# Designing a helical minibinder against AfsK

The target is the serine/threonine-protein kinase AfsK from Piscirickettsia salmonis, or possibly one domain of it.

Target sequence: MPFFPGDSFNAALTKDPDSVDEIILAVALELQRIHQSGVIHGDIRSDNIIIEEKNGIFNAKFIDFGWAYEYPSDDNVIVTKCSYFAPERAKIDLKAHPSQDIYSFGWMLGIAHDLVKEIPEKFYGFLIGANEEDPVLRPELRLLIKANLCPTLGEYYTQLVK

Its site is mostly helical, with some strand and loop. One part runs from E132 to V161, mixing hydrophobic residues with the basic R142 and K146. The other includes L25, L29 and the stretch from K54 to N59. The binder has 80 residues and meets this surface with three helices.

Starting binder: MEEKFLKKADGFDEELKKRFSPSDPKYKKALQEALYIIDDSLDDDLKEAVKKEMEKAEKEGFLTEELKSFYEQILEALEA

In silico complex, binder last:
């Protein structure tokens, strides 16, 4: 596959750890846009996200929609075992749902936490909740976006889920 | 806006502690649901704050196309 301009999510965070808030927000905003358009990406991970910066503003682009599904849809998601995929994807008769991308995003944030020494505490609640085994308990992406805009909300949610 | 959130969240937390031990799984679920209710009630305040930041940036001459697009993405994300 030819090289695309920009940095992967992990590379961007390693290169500019002081911009972790802006990079996470850029990814969350773009994923929310994708979900609002009726698409579940299905393969959220660092190498499938390109981070670009222009005039002090970070933007995210998702690539490799080879696992993507329409949402809502009656189609069954392909049964797959993978550590960063939502655990219900290993079950038959699953329908695509945004909570499946939330799980993978949480997994990716867990890796980012190790890479940048520590992500801000306001995001821990989302990180912990995103990896809940029961998809009903996972937060919505709006929580992550709002934790960026209102840090007190993010910190309060973190205390609740610890 | 953060004070408004804290006041509502503290009120819900106190009510839930009357019904549940903090270690009860039902407490966590109930408080999470209450947090989403409070969060939704703040959407208009958050949208207004973002719009004010856009207006300030425009008046002060630093609203680039990138910054404008960024604020618009946030406003779109806050539409349910």
């Amino acid at each position: 596959m030819p090289f695309f301009p920009g940095d992967s999510f992990n590379a961007a965070l390693t290169k500019d750890p002081d911009s972790v808030d802006e990079i996470i927000l850029a990814v969350a905003l773009e994923l929310q846009r994708i979900h609002q358009s009726g698409v579940i990406h299905g393969d959220i991970r660092s190498d499938n996200i390109i981070i670009e910066e222009k005039n002090g503003i970070f933007n995210a682009k998702f690539i490799d929609f080879g696992w993507a599904y329409e949402y809502p849809s009656d189609d069954n998601v392909i049964v797959t075992k993978c550590s960063y995929f939502a655990p219900e994807r290993a079950k038959i008769d699953l329908k695509a749902h945004p909570s499946q991308d939330i799980y993978s995003f949480g997994w990716m944030l867990g890796i980012a936490h190790d890479l940048v020494k520590e992500i801000p505490e306001k995001f821990y609640g989302f990180l912990i909740g995103a990896n809940e085994e029961d998809p009903v308990l996972r937060p919505e992406l709006r929580l992550l976006i709002k934790a960026n805009l209102c840090p007190t909300l993010g910190e309060y949610y973190t205390q609740l889920v610890k | 806006m953060e004070e408004k959130f804290l006041k509502k969240a503290d009120g819900f937390d106190e009510e839930l502690k009357k019904r549940f031990s903090p270690s009860d799984p039902k407490y966590k679920k109930a408080l999470q649901e209450a947090l989403y209710i409070i969060d939704d009630s703040l959407d208009d305040d958050l949208k207004e704050a973002v719009k004010k930041e856009m207006e300030k940036a425009e008046k002060e001459g630093f609203l680039t196309e990138e910054l404008k697009s960024f604020y618009e993405q946030i406003l779109e994300a806050l539409e349910a």

All the structures and binding effects described here are computed predictions, and none has been measured. Each mutant is compared with the current lead, initially the starting binder.

## The second helix and its neighbors

What happens with Y36L/L67M? The modelled interaction gets weaker. In the lead, binder Y36 on helix 2 grazes the target's R138–E140 loop, while L67 on helix 3 rests against target I57. The mutant cannot be placed reliably, so its contacts are unknown, and either edit could be responsible.

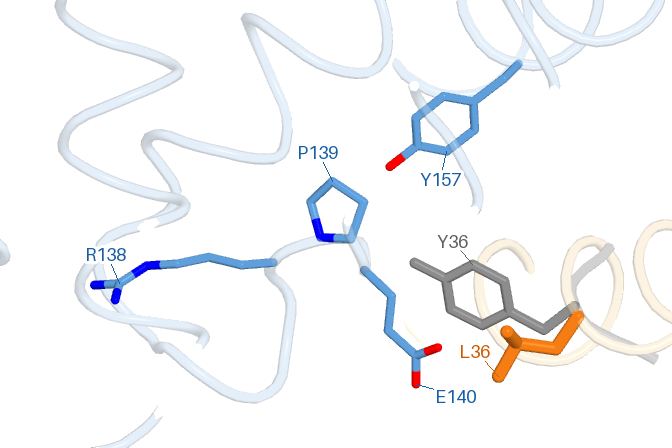
Y36L is shown near target R138, P139, E140 and Y157, with the old side chain gray, the new one orange and target residues blue. These views use one predicted model apiece and draw its polar contacts as dashes; the description keeps to bonds found in a majority of the models.

How does L35G/E66K fare? It makes the modelled interaction much weaker. Binder L35 lies against target Y156 and Y157, and binder E66 forms a salt bridge with target K54. Glycine removes a hydrophobic side chain and tends to loosen helices, while lysine brings like charges together. Both are plausible costs, but no dependable structure emerges.

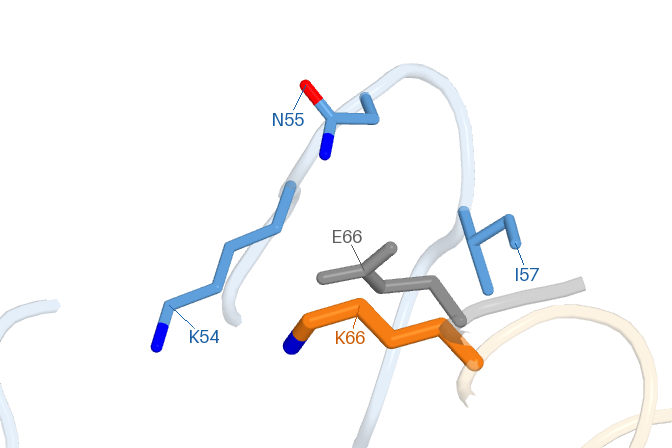
E66K is shown with target K54, N55 and I57.

Does L6I make a difference? The modelled interaction is about as strong as before. Either isomer at this helix 1 position touches target T152. Binder K29 and Y36 pick up contacts with target L137, P139 and E140, without a net benefit, and the lead stays.

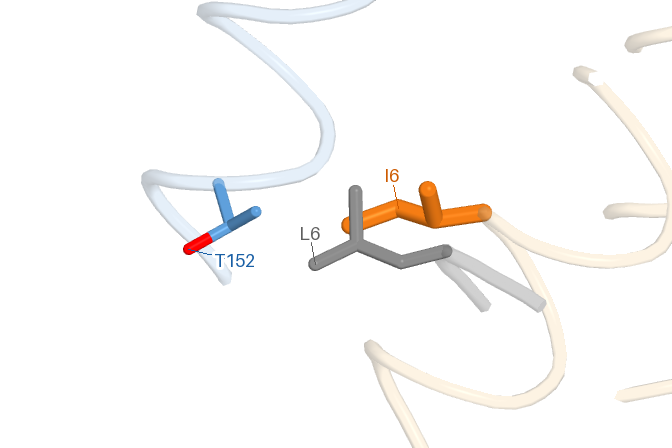
L6I is shown beside target T152.

And D10E/L46M? Again the modelled interaction holds steady. Either acid at binder position 10 only brushes target Y156. On helix 2, methionine keeps leucine's contact with target K146 and also reaches L149, while binder E2 gains target P151. Extra contacts alone evidently need not help, and neither edit is kept.

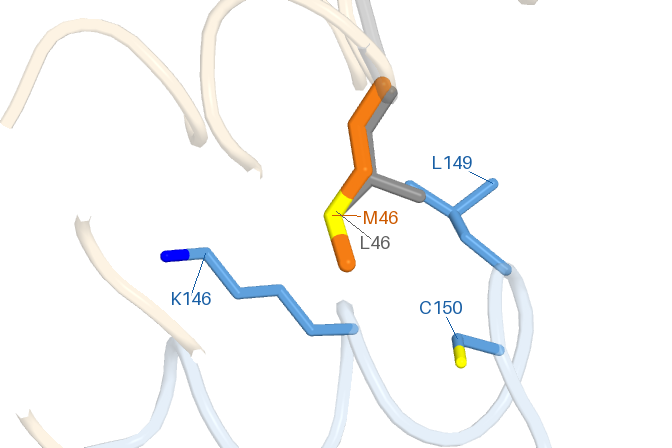
L46M is shown with target K146, L149 and C150.

## The polar contacts of the second and third helices

What follows from K28W/K29Y/E66D? A weaker modelled interaction results. Binder K28 pairs with target E132, and K29 barely reaches target V136. Tryptophan cannot keep that salt bridge, and the shorter aspartate at 66 may struggle to reach target K54. The mutant's placement is uncertain, and the three effects cannot be separated.

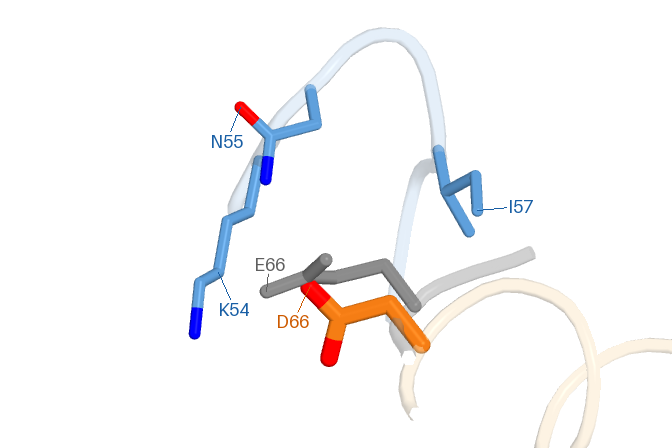
E66D is shown near target K54, N55 and I57.

What about E66N alone? This too weakens the modelled interaction. The binder's glutamate bridges to target K54, hydrogen-bonds to N55 and touches I57. Asparagine is shorter and neutral. Although the new geometry is unresolved, this single edit suggests that charge, reach or both matter here, consistent with the mutants carrying lysine and aspartate.

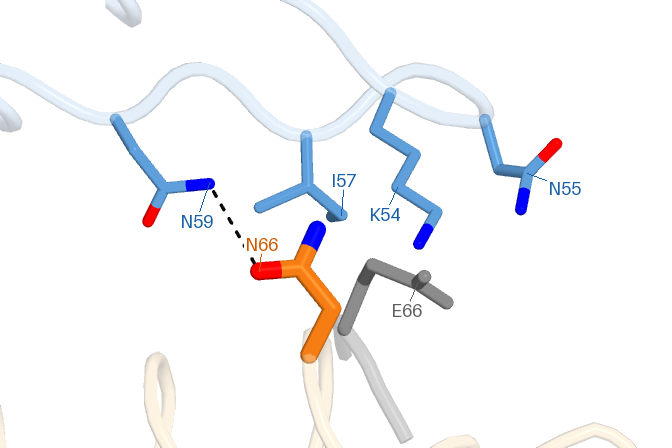
E66N is shown with target K54, N55, I57 and N59.

Where does L6R/D39N/I74E take us? The modelled interaction becomes far weaker. In the lead, binder L6 touches target T152, D39 pairs with target K146, and I74 sits against target L29 and L149. Burying glutamate between those leucines would probably be costly, but with three edits and no trustworthy structure, that remains an inference.

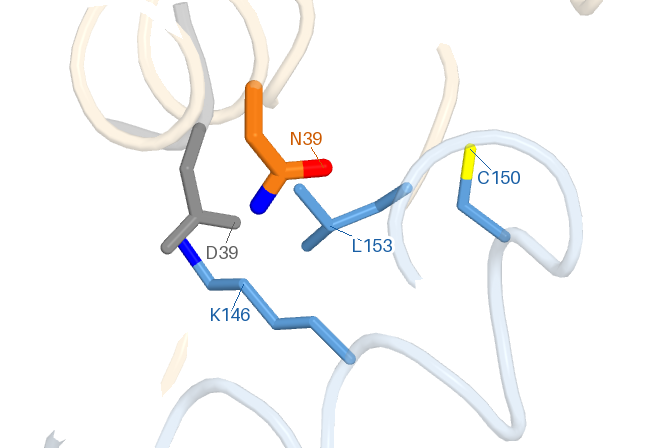
D39N is shown near target K146, C150 and L153.

How does the binder take Q73Y/E76R? Its modelled interaction gets weaker. Both positions lie at the margin of the interface on helix 3, with binder Q73 grazing target L29 and N59, and binder E76 grazing target Q36. The mutant has no reliable placement, and these faint contacts do not explain the loss.

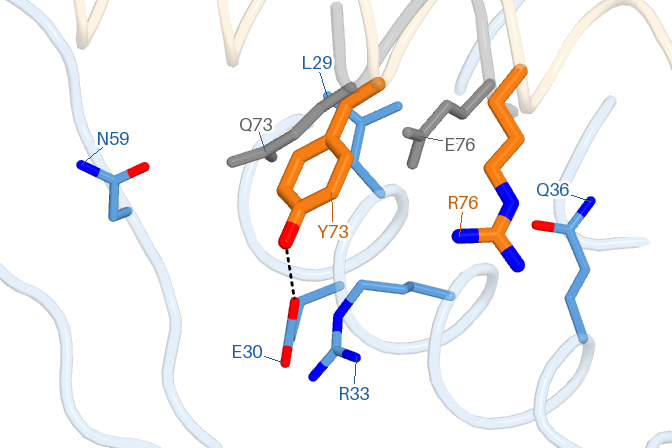
Q73Y and E76R are shown with target L29, E30, R33, Q36 and N59.

What does D39R do? It weakens the modelled interaction. Binder D39, on helix 2, touches target L153 and forms a salt bridge with K146. Arginine would put positive charge beside target K146 and R142, so repulsion is a reasonable guess, though no firm structure confirms it.

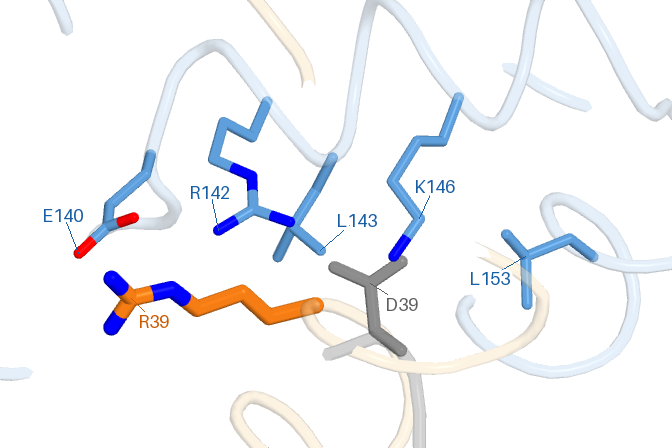
D39R is shown among target E140, R142, L143, K146 and L153.

## The third helix and the flanking positions

What comes of A9I/L78V? The modelled interaction gets weaker. Binder A9 sits close against target Y156, where isoleucine might crowd it. Binder L78 reaches target K146, which the shorter valine might miss. The mutant's position is too uncertain to test either idea.

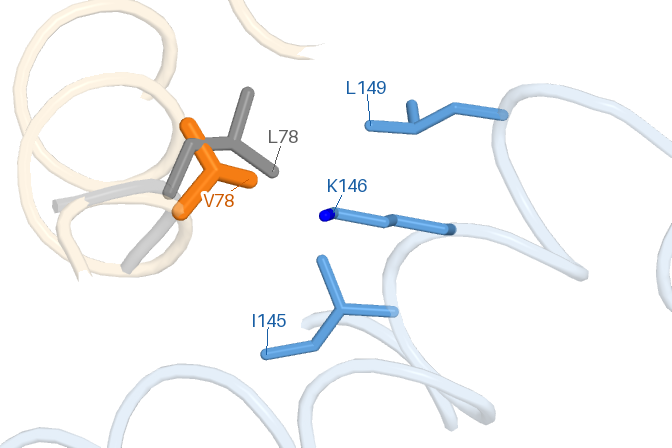
L78V is shown with target I145, K146 and L149.

And L46I/Q73R/E79Y? The modelled interaction gets stronger, and this mutant becomes the current lead. Binder I46 keeps the contact with target K146. R73 hydrogen-bonds to target N59, which glutamine only grazed, and Y79 brushes target K146 where glutamate had no steady partner.

Elsewhere, binder Y36 bonds to the backbone of target E140, the backbone of binder E76 bonds to target Q36, and target R142 trades its salt bridge with binder D43 for one with D39. Arginine's long reach is an appealing explanation, but no edit can be credited alone.

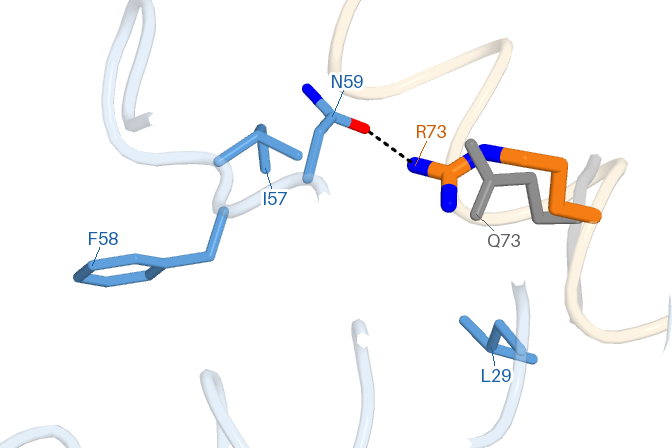
Q73R is shown with target L29, I57, F58 and N59.

What is the effect of L67A? The new lead's modelled interaction weakens. Binder L67 covers target I57, and alanine offers much less hydrophobic surface. The mutant cannot be positioned with confidence, but this isolated edit suggests that leucine's bulk matters. The earlier methionine, though large, also came in a weaker mutant, so shape may matter too.

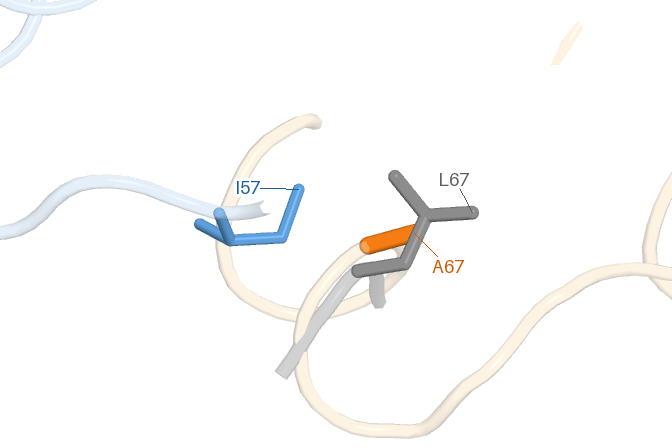
L67A is shown beside target I57.

How about F5M/L78W? The modelled interaction is far weaker. Binder F5 lies across target T152, L153 and Y156, while L78 nestles against target R142, I145 and K146. Methionine gives up a flat ring, and tryptophan may be too large for its place. With no dependable structure, either could account for the drop.

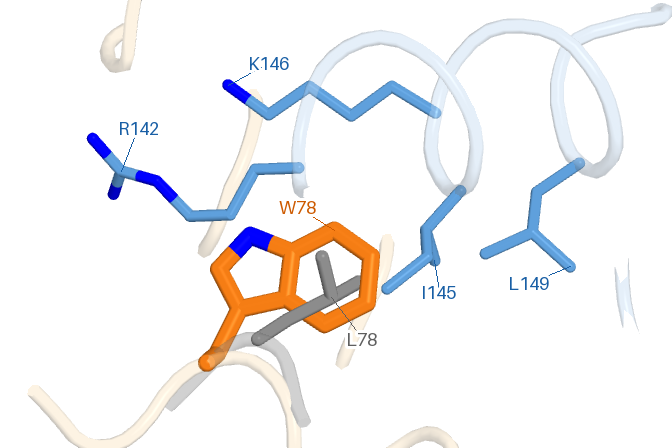
L78W is shown with target R142, I145, K146 and L149.

## The surface from L137 to L160

What does D40F/E76D bring? It brings a weaker modelled interaction. Binder F40 touches target R142 but cannot form aspartate's salt bridge, while D76 keeps the backbone hydrogen bond to target Q36. Binder Q32 and Y36 lose their bonds to target Y157 and E140, although the backbone of D39 gains one to target K146. The lost charge pair is a plausible cause, but it is not isolated.

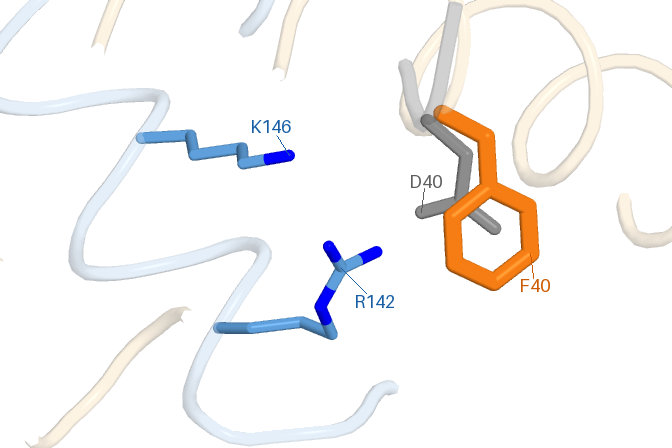
D40F is shown with target R142 and K146.

What happens one position earlier, with D39F? The modelled interaction grows stronger, giving a new lead. Aspartate formed salt bridges with target R142 and K146, whereas the ring settles against target L143, K146, L153 and Y157. Binder D40 now also pairs with K146, and binder Q32 loses its bond to Y157.

Why might a salt bridge be dispensable? Position 39 apparently faces a hydrophobic patch, and neighboring acids can satisfy the charges at its rim. That would also fit the poor showing of arginine here.

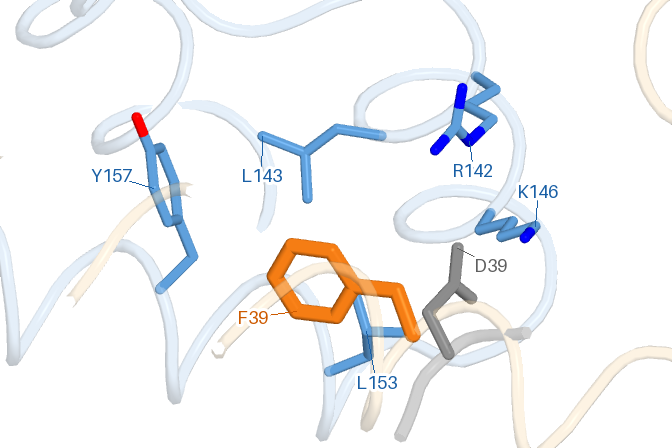
D39F is shown among target R142, L143, K146, L153 and Y157.

Where does D13V/Q32L leave the design? Its modelled interaction is stronger, and both edits are carried forward. On helix 1, valine meets target L160, where aspartate touched Y156. On helix 2, leucine gives up glutamine's bond to the backbone of target L137 and lies against L137 and P139.

Helix 1 also shifts its contacts. Binder L6 and D10 engage target Y156, while M1, E2 and F5 lose contacts with target C150 or T152. Both edits put nonpolar side chains on nonpolar surface, which probably helps, though their shares are unknown.

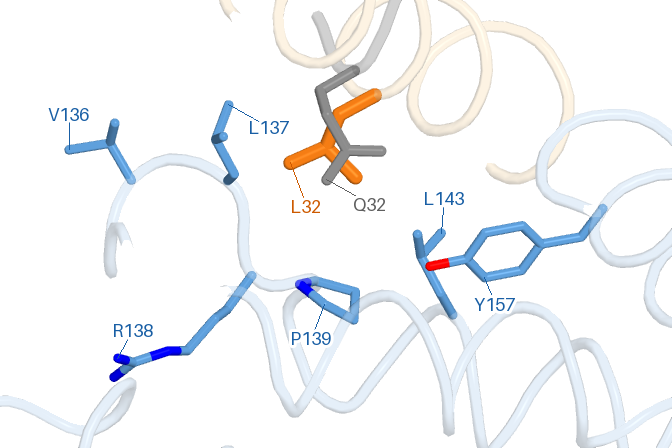
Q32L is shown with target V136, L137, R138, P139, L143 and Y157.

Does L6V matter? It leaves the modelled interaction essentially unchanged, and is not kept. Binder V6 retains the contact with target Y156 and adds a backbone hydrogen bond to it, while binder I46 and L78 lose contacts with target K146 and R142, respectively. As with isoleucine earlier, position 6 seems tolerant of aliphatic swaps.

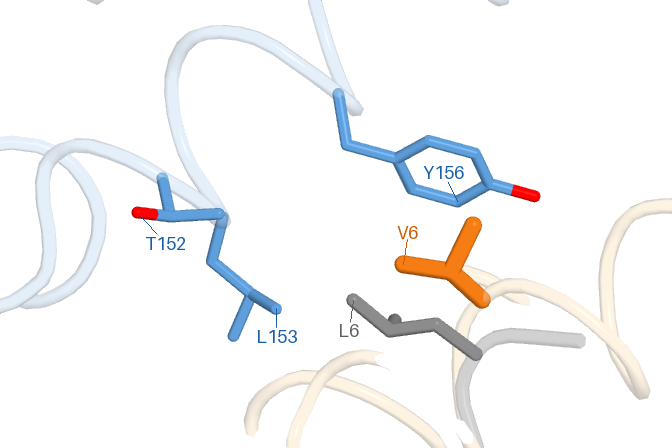
L6V is shown with target T152, L153 and Y156.

What about F39Y/I46L? The modelled interaction gets weaker. Binder Y39 hydrogen-bonds to the backbone of target L153 and G154, but loses phenylalanine's contacts with A147 and Y157. Binder L46 touches target K146 but lacks isoleucine's contact with C150, and binder D40 no longer presses against target R142. The hydroxyl may pull the ring off its hydrophobic seat, although the return to leucine could also contribute.

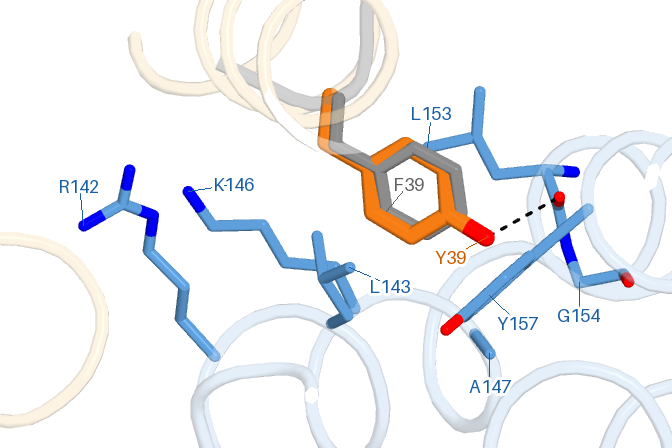
F39Y is shown among target R142, L143, K146, A147, L153, G154 and Y157.

## The whole interface

The best design carries D13V/Q32L/D39F/L46I/Q73R/E79Y. Its modelled interaction is far stronger than the starting binder's, and its interface is predicted with confidence.

Final binder: MEEKFLKKADGFVEELKKRFSPSDPKYKKALLEALYIIFDSLDDDIKEAVKKEMEKAEKEGFLTEELKSFYERILEALYA

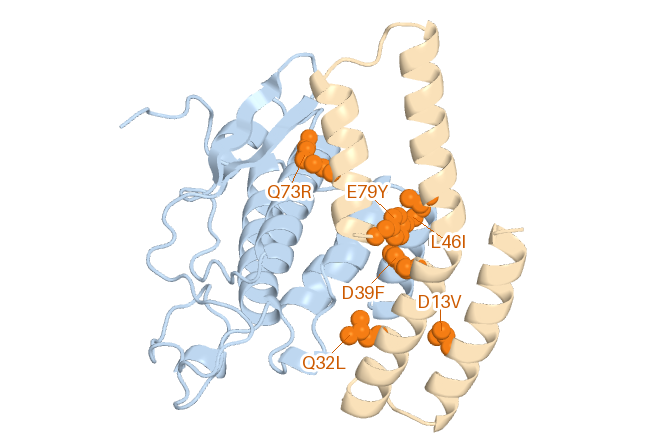
The final complex is shown with the target pale blue, the binder pale orange and the side chains that differ from the start as orange spheres.

So what does this target want? The predictions favor a hydrophobic center on helix 2, with binder F39 against target L143, A147, L153 and Y157, flanked by binder L35, L42 and I46. Binder V13, L31 and L32 extend that cover to target L160, L137 and P139, while A9 and an aliphatic residue at 6 meet target Y156. On helix 3, binder L67, F70 and I74 cover target I57, L25, L29 and L149, and binder L78 meets target I145.

Around these, the predictions favor matched polar partners: binder D40 and D43 for the target's R142–K146 patch, E66 for target K54 and N55, K28 for target E132, Y36 for the backbone of target E140, and R73 for target N59. Single edits support F39, E66 and L67 most directly, while the other preferences rest largely on combined edits or modelled contacts.

The predictions argue against arginine at binder position 39, asparagine at 66 and alanine at 67. More tentatively, they discourage glycine at 35, a hydroxyl on the ring at 39, losing the acid at 40, charge at 74, and much resizing at 78.